# Side-chain recognition between a minibinder and BioD

The surface covered by the binder consisted of a proline-containing loop, a helix bearing aliphatic side chains and a glutamate, and a second loop near the C-terminus. It belonged to BioD, the ATP-dependent dethiobiotin synthetase of Aeromonas salmonicida, and its partner was a helical minibinder of 80 residues.

Target sequence: MVKSFFITGTDTDVGKTLVARTLLLEFVAHGIQCAGYKPISAGCARTPDGLRNLDAVLLQEAANLSLPYDMVNPYAFEPPIAPHIAASEARDAITLKGLSDGLRQIEQAGAELVVVEGAGGWFLPLDRKHLLSDWVKQENIPVIMVVGAKLGCLNHALLTFAAIRNDNLPVAGWVMNRLYGSMSHYQENLDTLRGLLPAPFLGEIPFVNNPLEADLRGRLDISPLL

Starting binder sequence: MNKEEVVKELEEDAKEIAKEEGLDPEIVLKILDEVVEMIIKRGFSYEGVEEIVNKYVGGDKSHLQVNFVILKKKILKLLQ

In silico complex, binder last:
């Protein structure tokens, strides 16, 4: 049976990719055959090999299972706009079946564990009727919640947690990611969330100047995920 | 390989990137030269690529940076 974890954020730009990459590196270090899956991206770059999303490239690099890019990121859109709008303009609908087919292809390629990175926050529209969270619920994928340490993070984390639990999905763990070099009363905020969130705390990611180059193995405790 | 050999080896890659970005190939080759030099002297850094790109181009720079992030693997292999 292939394990999967869905990485969501309490807001956009809270460090989902940094956490997803770090988790992949930890699982690889434990001898697990891992893949990354960033199924939906907008604002993709044009490259000689087609559209590319930096988050997807970074997951592809961190994983030890070598996959074609299109398998890691099947829904890639050039405009830097909401994915469902980009999909409509491109006449390339994002479907729950398409998301599942992509995950099955990765499993069939030999993945023992898949780290799935979301887009935006927990509620991301795919069309006028469906959210990405509907797919996560359909697949029954345990969620890892990334909390960006910033003003308002307590509310954002509690709302996101409540929404995930209301969708009847487990929060397999959560991570506190330091977005800035300083935050007033950081430890008090962290302690508050540790007391209020009934889910495994996987660890803290320190502030780093070059987050997507950082090797942060050792910062996250993956034992609850094994 | 040394810097000059790596840049020469990746000349066609740089020209294809320039075509996709709608840029002068000579500009992309200058960026490549500086990125390879950065890697040799200081190691790769995402912000270092951003600084180099900003020296040569305005407008939407994020796409060009992604191209050089993708090239990182090939550059490191050639420098080995």

All structures were computed, and every binding outcome was a prediction drawn from them rather than a measurement.

In the starting model, binder helix 1 lay against target Arg46, Thr47 and Pro48, while helix 3 reached target Leu54, Asn210 and Glu213. Helix 4 ran from the proline-containing loop to the target helix. Each trial placed one mutation in the current lead, the best design up to that point.

## Trial 1: p.Lys73His

Relative to the starting design, p.Lys73His seemed to leave predicted complex formation about the same. Lys73, in binder helix 4, had rested against target Glu61, whereas the histidine could not be placed reliably. The lysine probably contributed little that was specific, and the lead was unchanged.

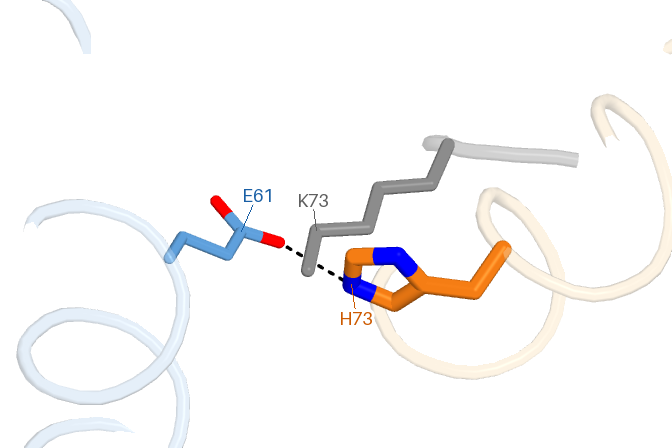
The p.Lys73His site, with the old side chain in gray, the new one in orange and target Glu61 in blue. Here and below, any dashes link polar atoms that lie close in one sampled model; the text follows the consensus of the predictions, so the two can differ.

## Trial 2: p.Val69Arg

Given p.Val69Arg, the variant was expected to fall short of the current lead in binding. Val69 of binder helix 4 had touched target Leu54. The arginine's position was uncertain, but a long, charged side chain plausibly suited this aliphatic neighbor poorly. Valine was retained.

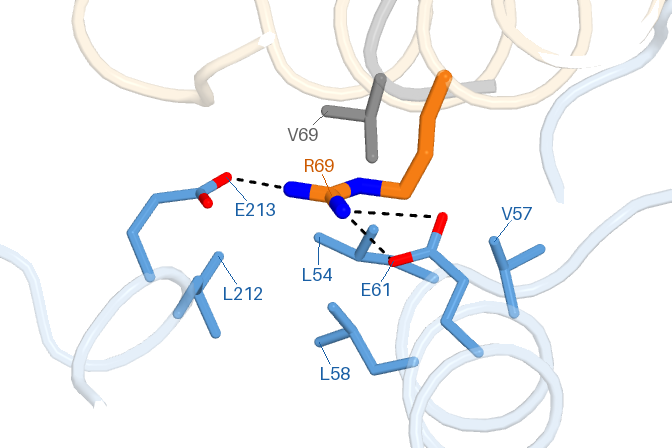
The p.Val69Arg site with target Leu54, Val57, Leu58, Glu61, Leu212 and Glu213.

## Trial 3: p.Asn67Arg

The predicted effect of p.Asn67Arg on binding, judged against the current lead, was a reduction. Asn67 in binder helix 4 had hydrogen-bonded to the backbone of target Arg46 and leaned on Thr47. No dependable geometry emerged for the replacement, so loss of that bond was only a likely explanation. A short amide can meet a backbone at a distance that arginine tends to overshoot. Asparagine stayed.

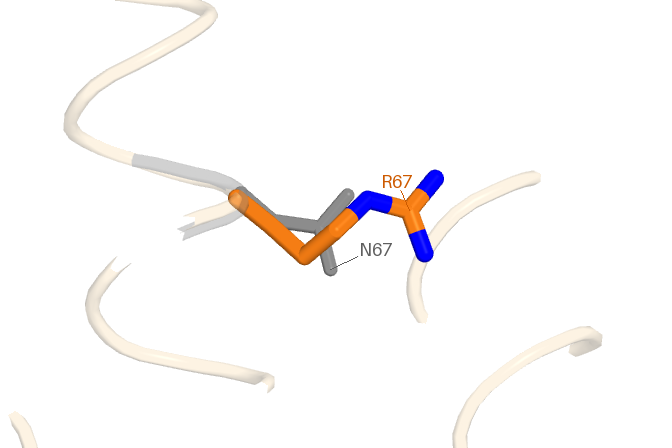
The p.Asn67Arg site, with the old binder superimposed on the new pose and no target residue near enough to draw.

## Trial 4: p.Glu20Tyr

When p.Glu20Tyr was put into the binder, predicted affinity rose sharply. Glu20 of helix 1 had lain against target Arg46 and Thr47, and the tyrosine covered Pro48 as well. An aromatic ring offers a broad face to proline and to the flank of arginine, which may explain the gain.

Elsewhere, binder Asp13 met target Pro48 and binder Lys74 formed a salt bridge with target Asp49, while binder Glu47 lost contact with target Asn210. This variant became the current lead.

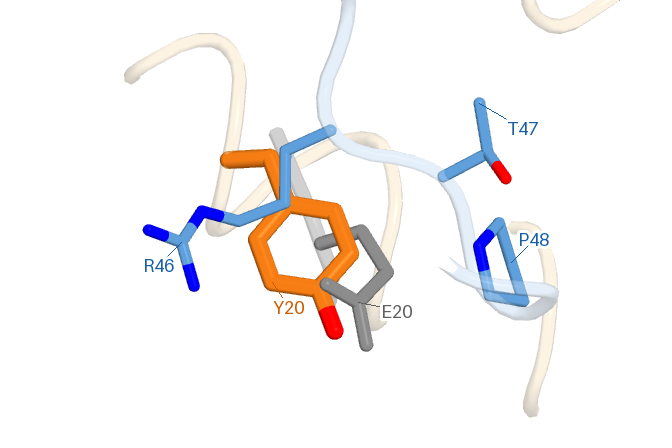
The p.Glu20Tyr site with target Arg46, Thr47 and Pro48.

## Trial 5: p.Lys74Tyr

Compared with the current lead, p.Lys74Tyr seemed to disfavor complex formation in the model. The salt bridge from binder helix 4 to target Asp49 gave way to a hydrogen bond and packing against the same residue. A neutral hydroxyl and ring apparently could not make up for the lost charge pairing, and lysine was kept.

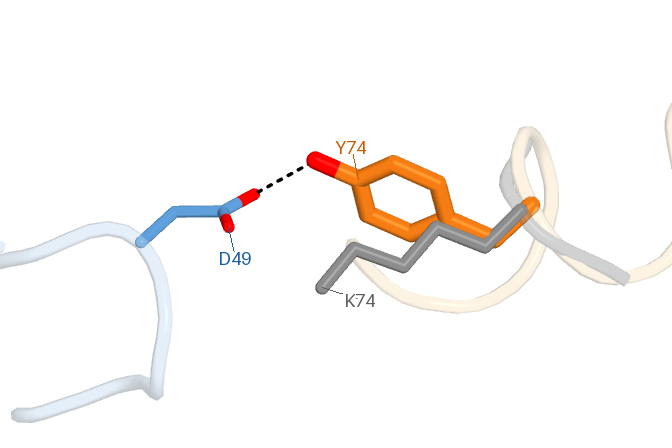
The p.Lys74Tyr site with target Asp49.

## Trial 6: p.Val69Phe

With p.Val69Phe, the variant was expected to surpass the current lead in binding by a small margin. In that lead, binder Val69 only grazed target Leu54, Val57 and Glu61. Phenylalanine settled against target Leu54 and Leu212, suggesting that a larger nonpolar group could span the space between the helix and the C-terminal loop. The mutation was carried forward alongside Tyr20.

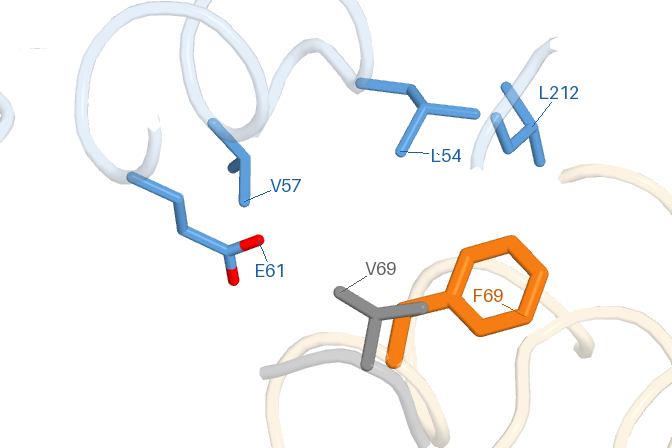
The p.Val69Phe site with target Leu54, Val57, Glu61 and Leu212.

## Trial 7: p.Tyr20Glu

The computed effect of the reversion p.Tyr20Glu was a large reduction in binding. The glutamate still touched target Thr47 and Pro48, and it replaced the ring's packing against Arg46 with a salt bridge. Binder Asp13 left target Pro48, and binder Tyr46 lost its hydrogen bond to target Glu61 and its packing against Glu213.

New contacts from binder Phe44, Tyr46 and Phe69 to target Glu213, Leu54 and Val57, respectively, did not compensate. Aromatic coverage appeared to matter more here than complementary charge, and Tyr20 remained.

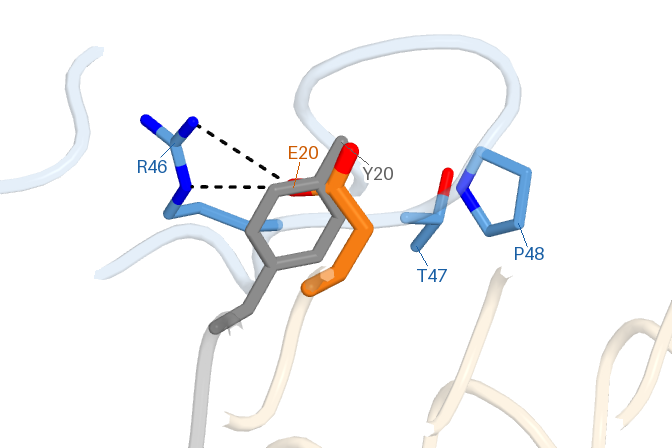
The p.Tyr20Glu site with target Arg46, Thr47 and Pro48.

## Trial 8: p.Asp13Ile

On introduction of p.Asp13Ile, predicted affinity fell steeply. Asp13 of binder helix 1 had rested on target Pro48, which the isoleucine scarcely reached. Binder Glu16, Ile17 and Tyr20 all lost contact with that proline, although binder Val66 gained target Arg52 and binder Phe69 gained target Val57 and Glu61. The branched, nonpolar residue may have altered how helix 1 sat on the loop. It was not adopted.

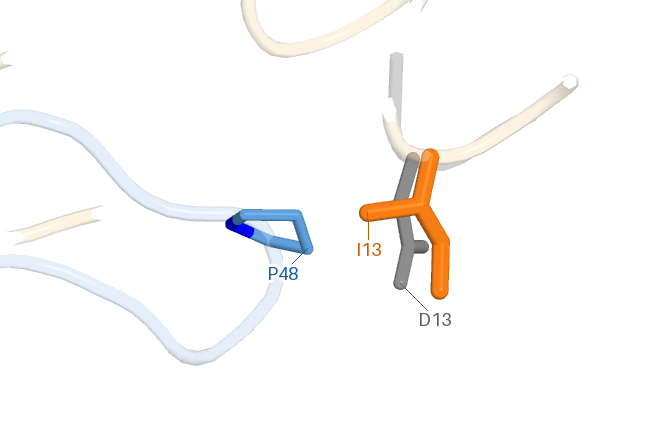
The p.Asp13Ile site with target Pro48.

## Trial 9: p.Lys72Arg

Relative to the current lead, p.Lys72Arg appeared to leave modeled complex formation essentially unaffected. Either cation formed a salt bridge from binder helix 4 to target Glu61, consistent with a conservative exchange.

Binder Phe69 gained contacts with target Val57, Leu58 and Glu61. Meanwhile, binder Tyr20 left target Pro48, and the hydrogen bond from binder Tyr46 to target Glu61 disappeared, as did the backbone hydrogen bond between binder Glu47 and target Glu213. These shifts either balanced or mattered little, and the lead kept its lysine.

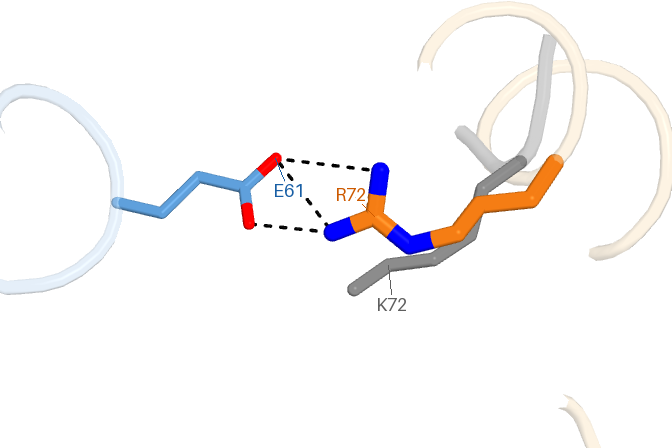
The p.Lys72Arg site with target Glu61.

## Trial 10: p.Asp13Phe

Given p.Asp13Phe, the variant was expected to bind far less well than the current lead. Like the aspartate, the ring touched target Pro48, and binder Phe69 again gained target Val57, Leu58 and Glu61. Binder Tyr46 and Glu47 lost their respective hydrogen bonds to target Glu61 and Asn210, though Glu47 also escaped the like charge of target Glu213.

These contacts did not explain so large a penalty. Together with the isoleucine result, it suggested that binder position 13 preferred a small polar or acidic residue. Aspartate stayed.

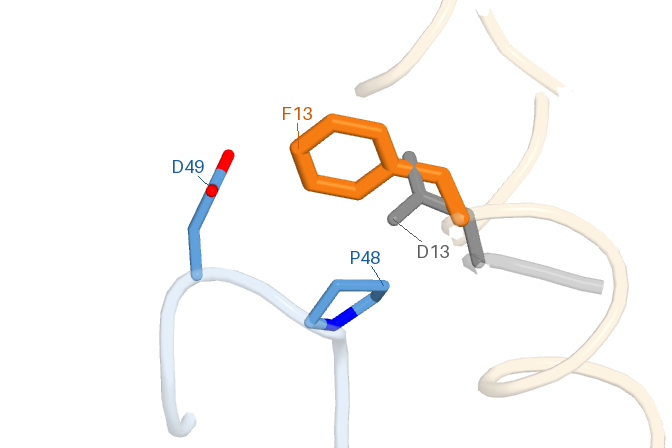
The p.Asp13Phe site with target Pro48 and Asp49.

## Trial 11: p.Glu16Tyr

Judged against the current lead, the predicted effect of p.Glu16Tyr was weaker binding. Glu16 in binder helix 1 had touched only target Pro48, while the tyrosine also spread over Arg46 and Thr47. However, binder Tyr20 lost target Thr47 and Pro48, and binder Glu47 lost its hydrogen bond to target Asn210. The two rings, a helical turn apart, probably competed for the same surface. The mutation was dropped.

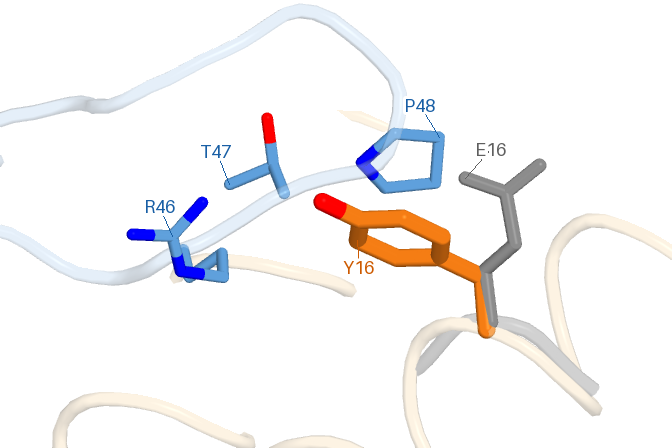
The p.Glu16Tyr site with target Arg46, Thr47 and Pro48.

## Trial 12: p.Glu47Ser

When p.Glu47Ser entered the binder, computed affinity rose slightly. Glu47 of binder helix 3 had hydrogen-bonded to target Asn210, but its negative charge lay close to that of target Glu213. Serine gave up the Asn210 bond, preserved a backbone hydrogen bond to Glu213 and added a side-chain bond to it. Replacing a repulsive carboxylate with a small donor plausibly accounted for the gain, and Ser47 joined the current lead.

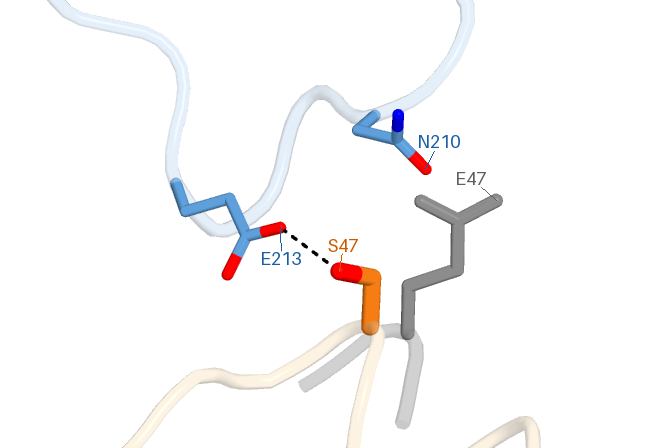
The p.Glu47Ser site with target Asn210 and Glu213.

## Trial 13: p.Glu16Leu

Against the current lead, p.Glu16Leu seemed to make little difference to predicted complex formation. Leucine lay against target Pro48 as glutamate had, so this contact apparently needed only some aliphatic surface, which both residues offer. Glutamate was retained.

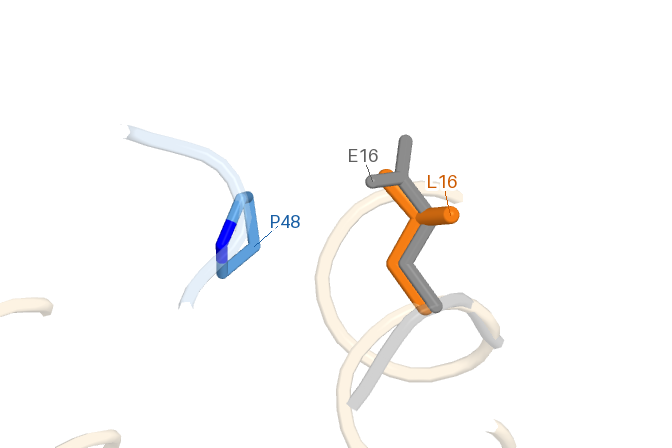
The p.Glu16Leu site with target Pro48.

## Trial 14: p.Phe69Val

With the reversion p.Phe69Val, the variant was expected to trail the current lead in binding. The ring's packing against target Leu54 and Leu212 gave way to glancing contacts with Leu54, Val57 and Glu61. This supported the inference that valine was too short for the site, and Phe69 stayed.

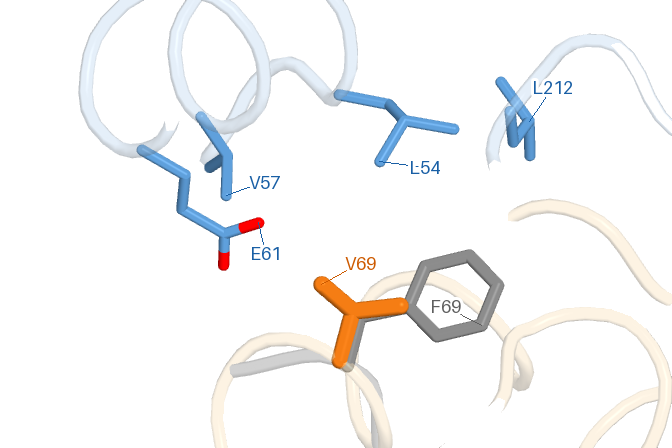
The p.Phe69Val site with target Leu54, Val57, Glu61 and Leu212.

## The design with p.Glu20Tyr, p.Glu47Ser and p.Val69Phe

The best design of the series carried these three mutations. It ranked far above the start in predicted binding, and its interface was modeled with confidence.

Final binder sequence: MNKEEVVKELEEDAKEIAKYEGLDPEIVLKILDEVVEMIIKRGFSYSGVEEIVNKYVGGDKSHLQVNFFILKKKILKLLQ

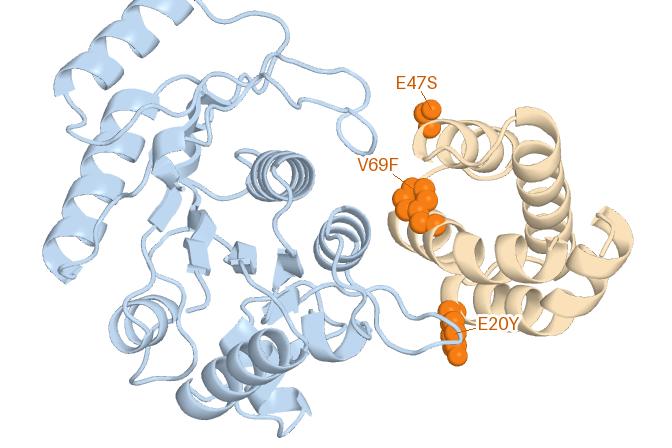
The whole final complex, with the target in pale blue, the binder in pale orange and the side chains that differ from the start as orange spheres.

At the target's proline-containing loop, the predictions most strongly favored tyrosine over glutamate at binder position 20, where the ring finally lay on target Arg46 and Thr47. They also favored binder Asp13 beside target Pro48, the short amide of binder Asn67 at the loop's backbone, and a positive charge at binder position 74 opposite target Asp49.

Across the rest of the site, they favored a large nonpolar ring at binder position 69, against target Leu54 and Leu212, and a small neutral donor at position 47, facing target Glu213. Binder Ile17, Tyr46, His63, Val66 and Ile70 also formed part of the interface but were never varied. Leucine at binder position 16, arginine at 72 and histidine at 73 were tolerated without benefit.

The predictions argued against bulky hydrophobic residues at binder position 13, a second tyrosine at 16, arginine at 67 or 69, tyrosine at 74 and, more mildly, a carboxylate at 47.